# Side-chain substitutions in a minibinder against ketohydroxyglutarate aldolase

The starting design is a 93-residue, three-helix minibinder set against a strand-rich region of an Actinomycetes ketohydroxyglutarate aldolase and its proline-rich tail. All structures and binding changes described here are computed, not measured.

Target sequence, possibly a single domain of the enzyme: MTEPVTVTVDDDGLARLPEVVAALEAAGMRVERVLAAIGAVTGTAAPDAIGDLRAVAGVDGVEPASAPFRLPPPDSDVQ

Starting design: DELQIIIKIFFKRARKKFKKLKKEKLKPEVRDKVDNEYKKLIKKIYEKLEKFMPIAASSGGPPGSPGSPEAFFDMLDRELEDYEKILKEIKKQ

Backbone model:
């Protein structure tokens, strides 16, 4: 069974995003959308593949997209 | 949900670019532009989110069915790309 996942790419991964995407696919992710400026790759993966996705070079994190939506508060660091 | 995660990543990226440029030695008028462009971006994204959220929530259908979330994600990605270009132009000053 597969579930929706979102992969966050680090700065090194952004510089070589096509390679990161190819590695994610090789690790078992069905890539549906690549958001190159944001540094996010979305798609589906089996839950037991999540660990392999996290091990891909250039991946900052892997998050299942199951949490309820909440609007983030405005950024208070900049007035 | 996918939207929340994407929004979080968007703001993290935007803040990182903003802070990186603020560390550079900038003329006062250039520094003001950097501050203003960041505030404009944040305000624009928040306003777009407010317009998008009622459509998705009030449709009565499953989340993600009415209005294309994929088009919204593409819009966010394009906004960040445009912000990067603006910062590059400001840095030339």
């Amino acid at each position: 069974m597969t579930e929706p996942v979102t992969v966050t790419v680090d700065d090194d991964g952004l510089a070589r995003l096509p390679e990161v995407v190819a590695a994610l696919e090789a690790a078992g992710m069905r890539v549906e959308r690549v958001l190159a400026a944001i540094g996010a790759v979305t798609g589906t993966a089996a839950p037991d593949a999540i660990g392999d996705l996290r091990a891909v070079a250039g991946v900052d994190g892997v998050e299942p997209a199951s949490a309820p939506f909440r609007l983030p508060p405005p950024d208070s660091d900049v007035q | 949900d996918e939207l929340q995660i994407i929004i979080k990543i968007f703001f993290k990226r935007a803040r990182k670019k903003f802070k990186k440029l603020k560390k550079e030695k900038l003329k006062p008028e250039v520094r003001d532009k950097v501050d203003n462009e960041y505030k404009k971006l944040i305000k624009k994204i928040y306003e777009k989110l407010e317009k998008f959220m009622p459509i998705a929530a009030s449709s009565g259908g499953p989340p993600g069915s009415p209005g294309s979330p994929e088009a919204f994600f593409d819009m966010l990605d394009r906004e960040l790309e445009d912000y990067e270009k603006i910062l590059k132009e400001i840095k030339k000053q």

The binder's first helix lies along the target's strands, with Ile5 against target Thr6, Ile6 against target Leu35, and Ile9 and Phe10 against target Ile38. The second helix receives the target's tail, including its Phe69 and Leu71. On the third, Asp74 pairs with target Arg33, and Asp77 hydrogen-bonds to the target loop from Ala36 to Ile38. Each variant is made from the best design so far, the incumbent, and compared with it. All substitutions are in the binder.

## 1. E2A/D77L

E2A/D77L has a large predicted consequence: binding worsens. No reliable pose emerges, so only the original contacts can guide interpretation. Glu2 rests against target Thr42 and Ala65, while Asp77 bonds to the backbone of target Ala36, Ala37 and Ile38. A carboxylate suits a loop presenting backbone amides, and leucine, though similar in size, cannot accept their hydrogen bonds. This is a plausible cause, but the shortening of Glu2 may contribute.

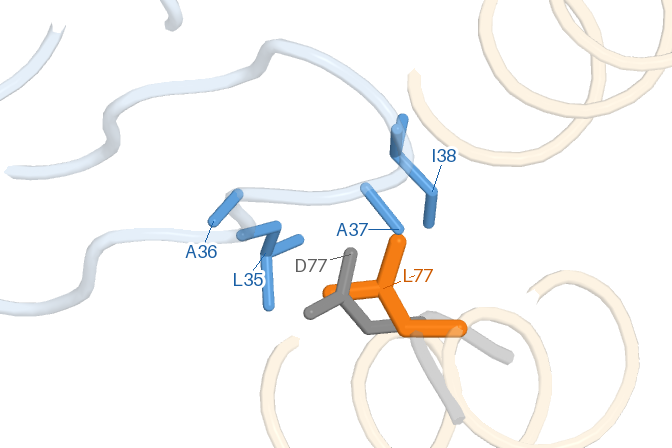
D77L laid onto the earlier pose beside target Leu35 to Ile38, with the old side chain gray, the new one orange and target residues blue. In every panel, a dashed line is a polar contact in that particular model; the discussion ignores those that don't recur across predictions.

## 2. Q4W/I5Y/M53L/D74N

Q4W/I5Y/M53L/D74N makes predicted binding weaker. Both aromatics find new partners: Trp4 reaches target Leu71, and Tyr5 hydrogen-bonds to target Thr8. However, Leu53 loses the methionine's contact with target Phe69 and Leu71, and Asn74 reduces the salt bridge with target Arg33 to a neutral hydrogen bond. The backbone bond from Asp1 to target Ala67 and the pairing of Lys8 with target Glu63 also disappear. The added bulk apparently fails to compensate.

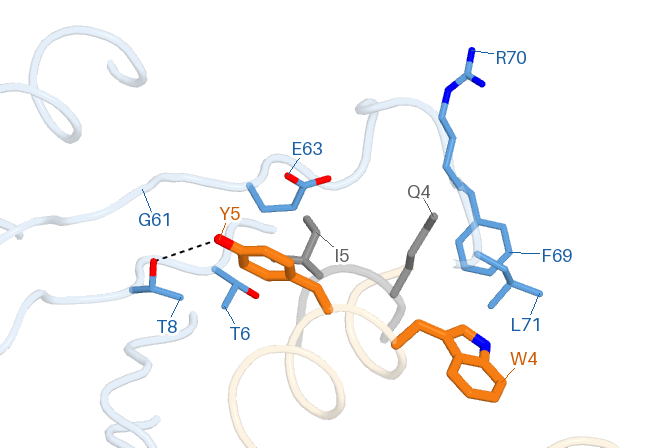
I5Y and Q4W with target Thr6, Thr8, Glu63, Phe69 and Leu71.

## 3. Q4L/F18H/Y46K/E84R

Predicted affinity after Q4L/F18H/Y46K/E84R stands below that of the incumbent. Three substitutions withdraw from the target's tail: Leu4 leaves its Phe69, His18 its Val78 and Lys46 its Leu71. Arg84, in the third helix, gains a hydrogen bond to the backbone of target Ala37. The loss of nonpolar packing along the tail probably outweighs that gain.

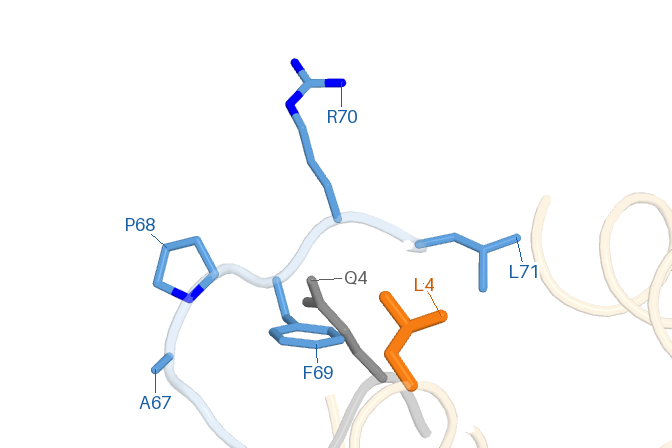
Q4L beside target Ala67 to Leu71.

## 4. K12N/D77P

Modelled binding after K12N/D77P is much weaker, and the binder cannot be placed with confidence. Asparagine lacks the charge with which Lys12 pairs with target Asp60. Proline removes the carboxylate that holds the target's Ala36 to Ile38 loop and is also likely to distort the third helix. Suspicion again falls on position 77, although it is not changed alone.

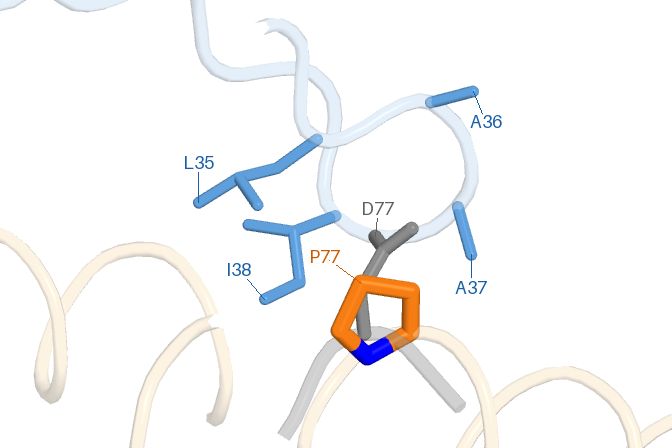
D77P laid onto the earlier pose beside target Leu35 to Ile38.

## 5. F10M/K39Y/M53G/D74Y

For F10M/K39Y/M53G/D74Y, the prediction is that binding worsens sharply. The docking becomes uncertain. In the incumbent, these positions touch target Ile38, Val78, Phe69 and Leu71, and Arg33, respectively. Glycine at 53 removes a nonpolar support for the tail and may loosen the second helix, while tyrosine at 74 cannot form a salt bridge. Their separate effects are unknown.

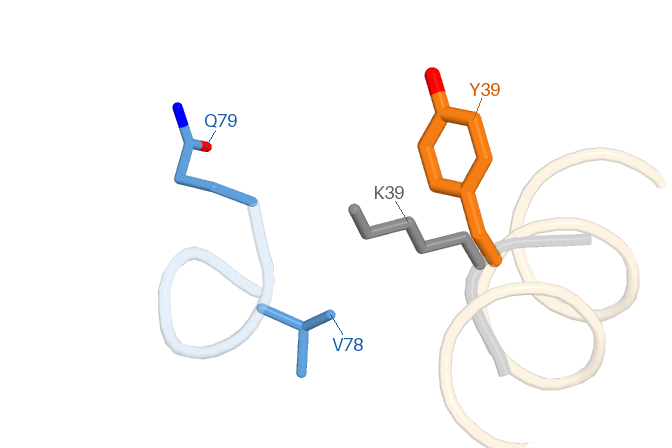
K39Y laid onto the earlier pose near target Val78 and Gln79.

## 6. I5Y/F10I/Y38Q/L80G

I5Y/F10I/Y38Q/L80G makes computed binding far weaker, leaving no dependable pose. Phe10 and Leu80 both pack against target Ile38, so shrinking one and removing the other's side chain could uncover this hydrophobic residue. The variant also puts a large ring beside the target's strands at position 5 and replaces Tyr38, which bonds to target Asp75. Any of these may contribute.

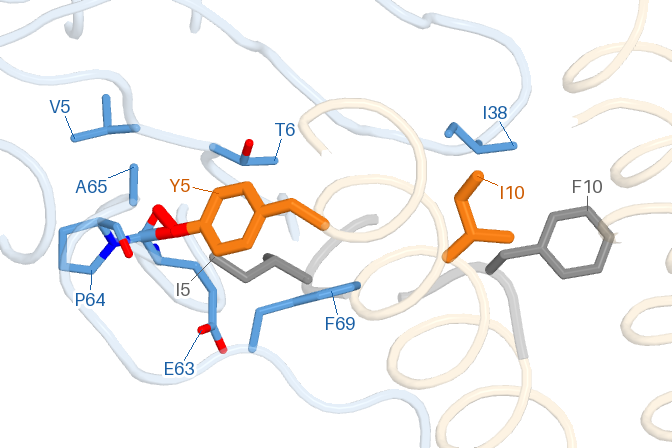
I5Y and F10I with target Thr6, Ile38, Glu63 and Ala65.

## 7. K39H/E70L/D77G/L80D

Expected affinity after K39H/E70L/D77G/L80D stands far below the incumbent's. The arrangement of the complex is unresolved. Glycine cannot supply Asp77's side-chain hydrogen bonds, and Asp80 introduces a charge where leucine covers target Ala37 and Ile38. Both plausibly disrupt recognition of the same loop. The effects of replacing Lys39, against target Val78, and Glu70, against target Arg33, cannot be separated from theirs.

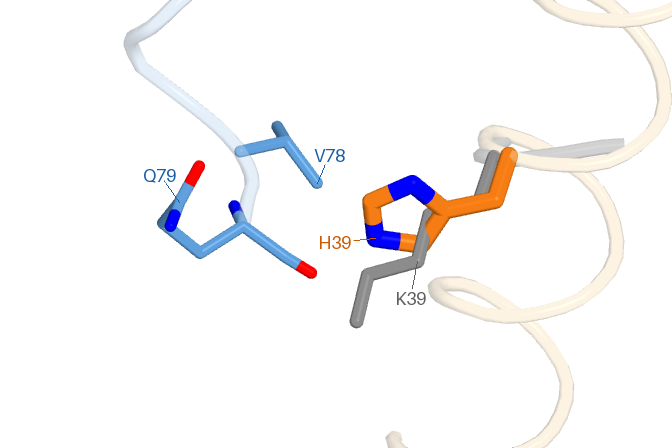
K39H laid onto the earlier pose near target Val78 and Gln79.

## 8. D1S/E2Q/I5N/E81A

Predicted binding after D1S/E2Q/I5N/E81A is stronger, and this variant becomes the incumbent. Gln2 hydrogen-bonds to the backbone of target Val5 and Gly43, where glutamate only packed against the surface. An amide can donate as well as accept hydrogen bonds, which may suit these exposed strand edges. Ser1 retains the backbone bond to target Ala67, Asn5 stays against target Thr6, and Ala81 only grazes target Ala37. Removing three negative charges may also help against an acidic target. Lys8 loses its salt bridge to target Glu63, which is therefore apparently dispensable.

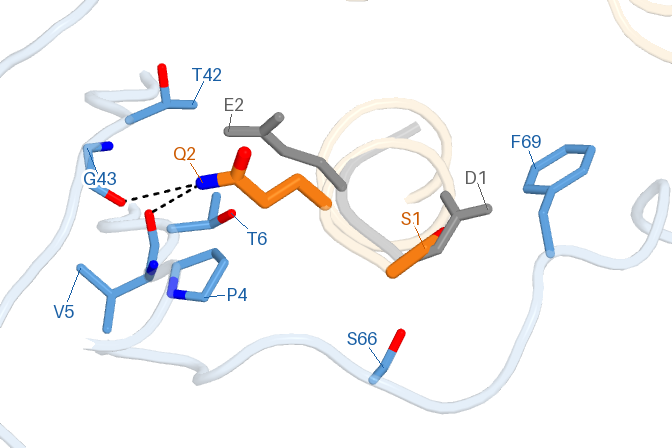
E2Q and D1S with target Pro4, Val5, Thr42, Gly43 and Phe69.

## 9. Q4E/I6V/I9T/N36K

With Q4E/I6V/I9T/N36K, modelled binding worsens. Glu4 gives up the glutamine's packing on target Phe69 and its hydrogen bond to the backbone of target Arg70, and Ser1 loses its bond to target Ala67. Val6 keeps target Leu35 but no longer reaches target Thr42. Thr9 preserves its contacts while placing a hydroxyl beside the nonpolar target Ile38, and Lys36 lies away from the interface. A looser hold on the tail is one reasonable explanation.

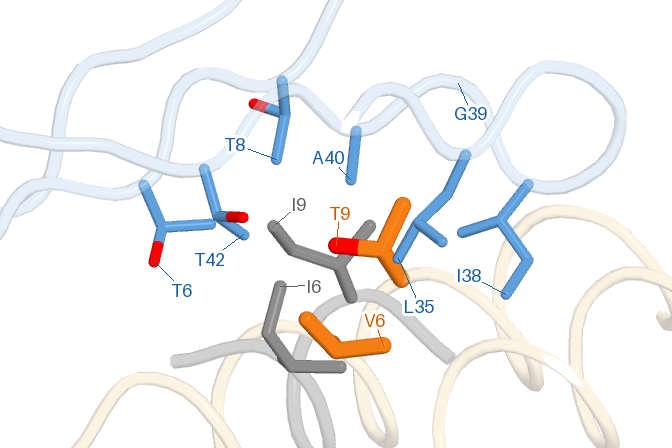
I9T and I6V with target Thr8, Leu35, Ile38 and Thr42.

## 10. K17L/E70L

K17L/E70L makes predicted binding stronger, and both substitutions are carried forward. Position 17 has no persistent contact before or after, and Leu70 packs against target Arg33 as glutamate did. Leucine may suit the arginine's aliphatic stem while removing a negative charge near target Glu32. The contacts alone do not explain the gain, particularly as Arg13 loses hydrogen bonds to the target's backbone.

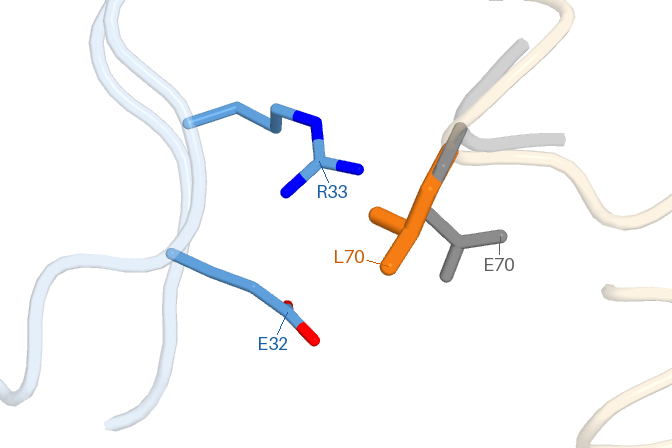
E70L beside target Glu32 and Arg33.

## 11. L3A/I6L/R15E/L80A

Computed affinity after L3A/I6L/R15E/L80A stands far below that of the incumbent. Ala3 no longer reaches target Phe69, and Asn5 slips off target Thr6. Leu6 and Ala80 keep their predecessors' partners, although alanine offers target Ala37 and Ile38 much less surface. Position 15 makes no lasting contact here, but its charge reversal could repel the acidic end of the tail. Thinner hydrophobic packing is a likely contributor, though the contact changes are modest for so large a decline.

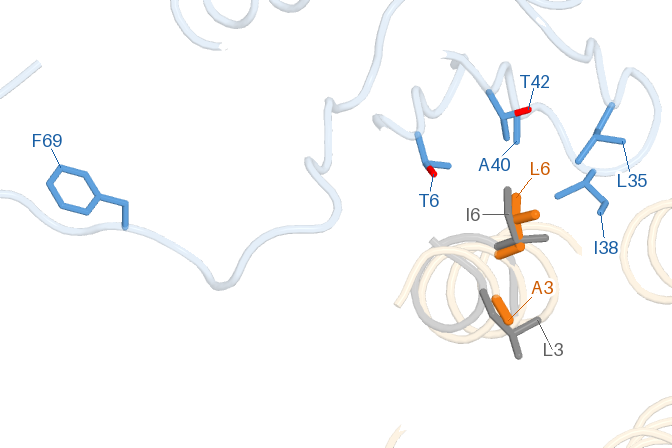
I6L and L3A with target Thr6, Leu35, Thr42 and Phe69.

## 12. F10L/K19I/L80I/A81V

Predicted binding after F10L/K19I/L80I/A81V is about the same, and the incumbent is retained. Leu10 still packs against target Ile38, and Ile80 against target Ala37 and Ile38. Ile19 is outside the interface and Val81 at its margin. The patch thus appears to accept different sizeable hydrophobic side chains, with no strict need for an aromatic ring at position 10.

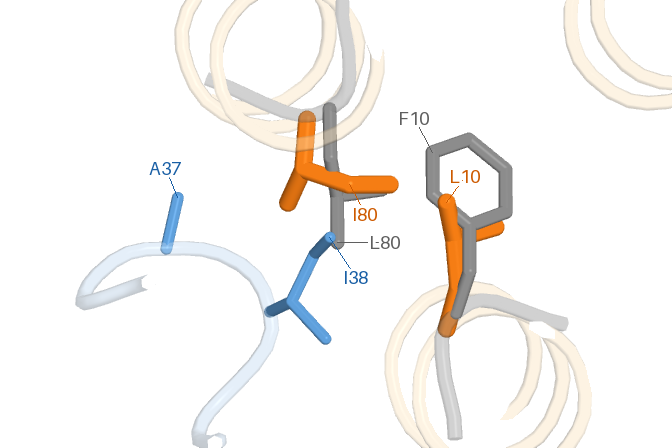
L80I and F10L beside target Ala37 and Ile38.

## 13. I6V/K12R/I55K/S68R

With I6V/K12R/I55K/S68R, modelled binding improves, giving a new incumbent. Ser68, in a binder loop, had no stable partner, whereas Arg68 packs against target Pro4 and forms a salt bridge with target Glu32. Its length and charge make it the most plausible source of the gain, although it is not tested alone. Arg12 only skims the target, and Lys55 has no steady contact. Val6 keeps target Leu35 but releases target Thr6 and Thr42, the latter now met by Phe73. Since I6V also appears in variant 9, valine here does not by itself decide the outcome.

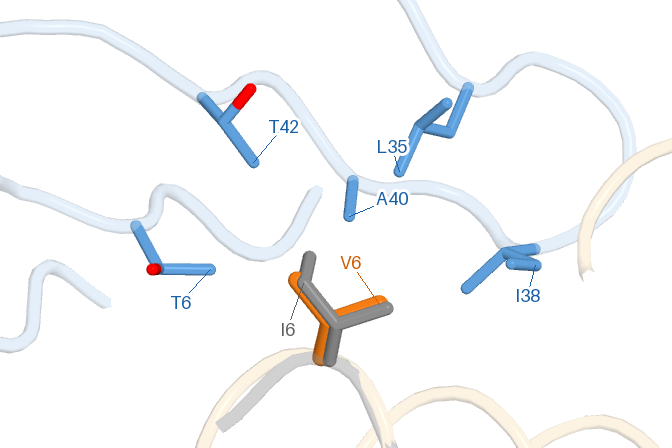
I6V with target Thr6, Leu35 and Thr42.

## 14. V6H/Y38N/L70Y/F73H

V6H/Y38N/L70Y/F73H makes expected binding much weaker, with no trustworthy model of the complex. Val6 and Phe73 both cover target Leu35, and a pair of polar histidines is probably a poor match for it. The shorter Asn38 may also fail to reach target Asp75, while Tyr70 adds bulk beside target Arg33.

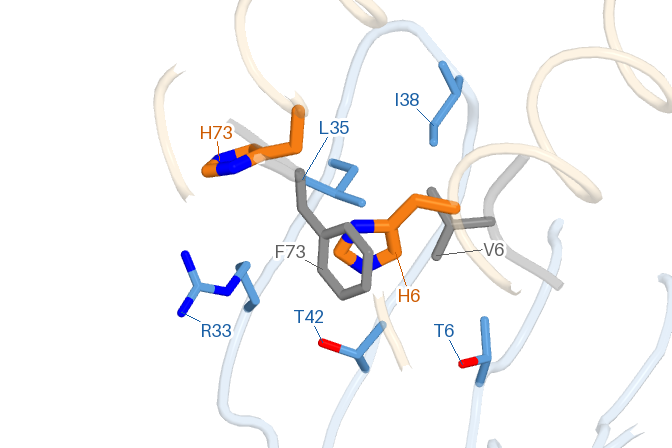
V6H and F73H with target Arg33, Leu35, Ile38 and Thr42.

## 15. I9K/K16N/Y46V/L76Y

Predicted affinity after I9K/K16N/Y46V/L76Y stands far below the incumbent's. The binder finds no convincing position. Lysine introduces a charge where Ile9 fits against target Thr8, Ile38 and Ala40, and Asn16 cannot keep the salt bridge to target Asp11. Valine lacks the ring and hydroxyl with which Tyr46 packs against target Leu71 and Pro74 and bonds to the tail's backbone. Tyr76 enlarges a residue at the edge of the interface. Several parts of the site are probably disturbed together.

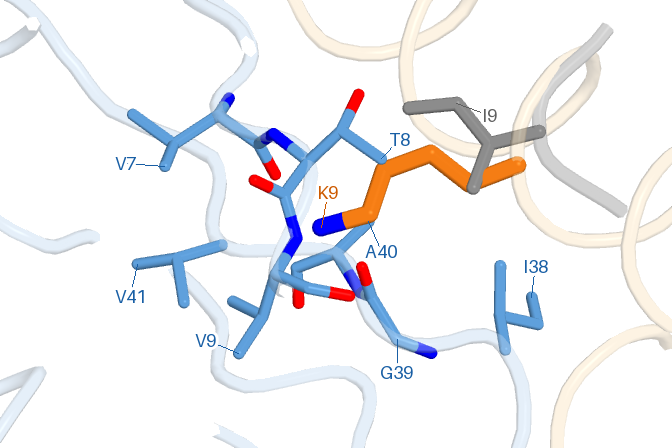
I9K laid onto the earlier pose near target Thr8, Ile38 and Ala40.

## 16. Q2K/N5I/R68A/L70E

Modelled binding after Q2K/N5I/R68A/L70E is weaker. Lys2 exchanges hydrogen bonds to the backbone of target Val5 and Gly43 for a salt bridge with target Glu32, which Ala68 has released. Ile5 packs more broadly but loses the asparagine's bond to the backbone of target Pro64. Glu70 brings a like charge close to target Glu32, and Leu3, Gln4 and Ile7 lose contacts with the tail. Although Lys8 pairs again with target Glu63, the result suggests that salt bridges do not readily make up for these losses.

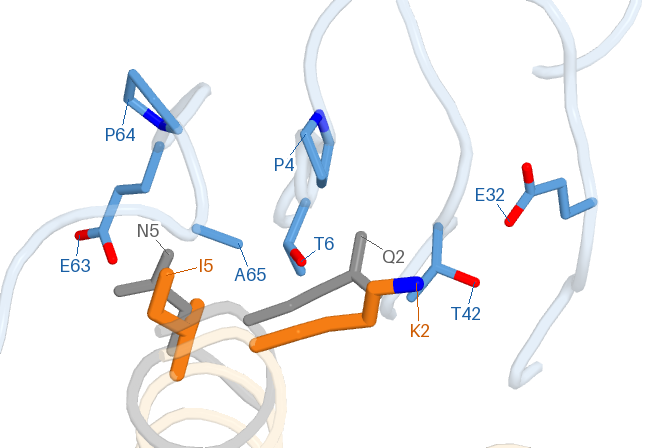
Q2K and N5I with target Thr6, Glu32, Glu63, Pro64 and Ala65.

## 17. G64A/E84I

With G64A/E84I, predicted binding holds at about the same level, so the incumbent stays. Position 64, in a binder loop, has no lasting contact as either residue. Ile84 merely brushes target Ala37, presumably burying too little surface to matter.

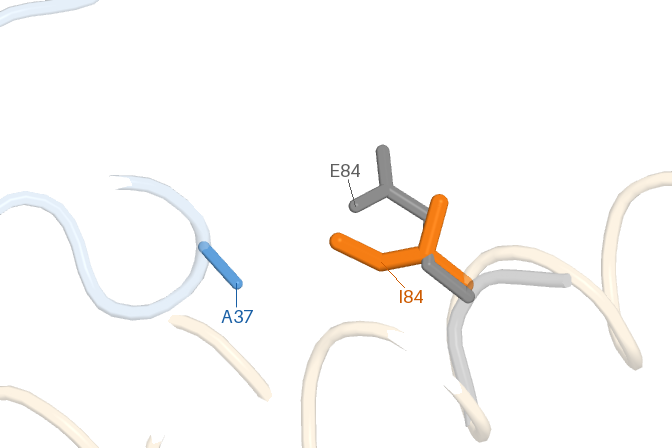
E84I beside target Ala37.

## 18. L41F/Y83F

L41F/Y83F makes computed binding essentially no different, and is not carried forward. Neither position, in the second and third helices respectively, steadily touches the target before or after. Met53 gains contact with target Leu71 without evident benefit.

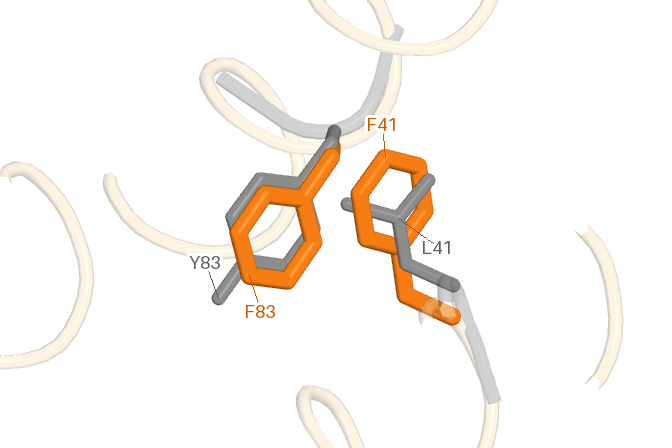
L41F and Y83F, with no target residue close enough to be drawn.

## The resulting design

The best design is variant 13, which also carries the substitutions of variants 8 and 10. It has a confidently modelled interface and is predicted to bind far better than the starting design.

Final sequence: SQLQNVIKIFFRRARKLFKKLKKEKLKPEVRDKVDNEYKKLIKKIYEKLEKFMPKAASSGGPPGSPGRPLAFFDMLDRELADYEKILKEIKKQ

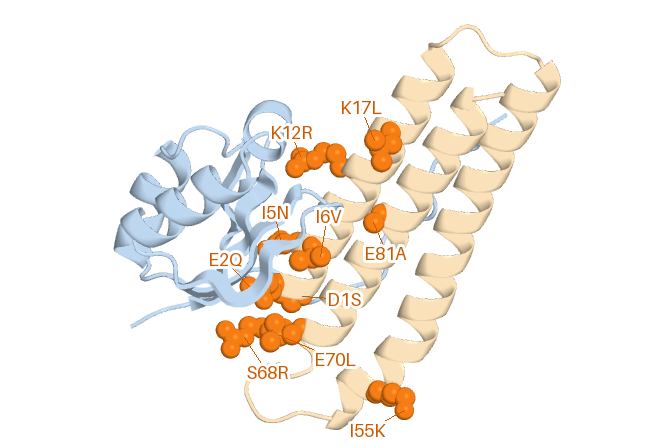
The whole final complex, with the target pale blue, the binder pale orange and side chains that differ from the start as orange spheres.

## What the target asks of a binder

Because the substitutions come in groups, preferences at single positions remain inferences. The predictions favor a hydrophobic centre, with Val6 and Phe73 over target Leu35, and Ile9 and sizeable nonpolar residues at 10 and 80 around target Ile38. Beside these, they favor aspartate at 77 to bond to the target loop's backbone, as every variant replacing it loses a credible pose. The target's tail appears to need Leu3, Tyr46, Leu49 and Met53 around its Phe69 and Leu71, and Tyr38 at its Asp75.

At the start of the first helix, the predictions favor neutral amides at 2, 4 and 5, which can bond to exposed target backbone. Around the rim they favor complementary charge: Arg13 and Lys16 for target Asp11, Arg68 for target Glu32, and Asp74 for target Arg33, with a neutral leucine at 70. They disfavor polar or charged residues in the hydrophobic centre, glycine in place of packing side chains, smaller or polar replacements along the tail, and negative charge beside target Glu32.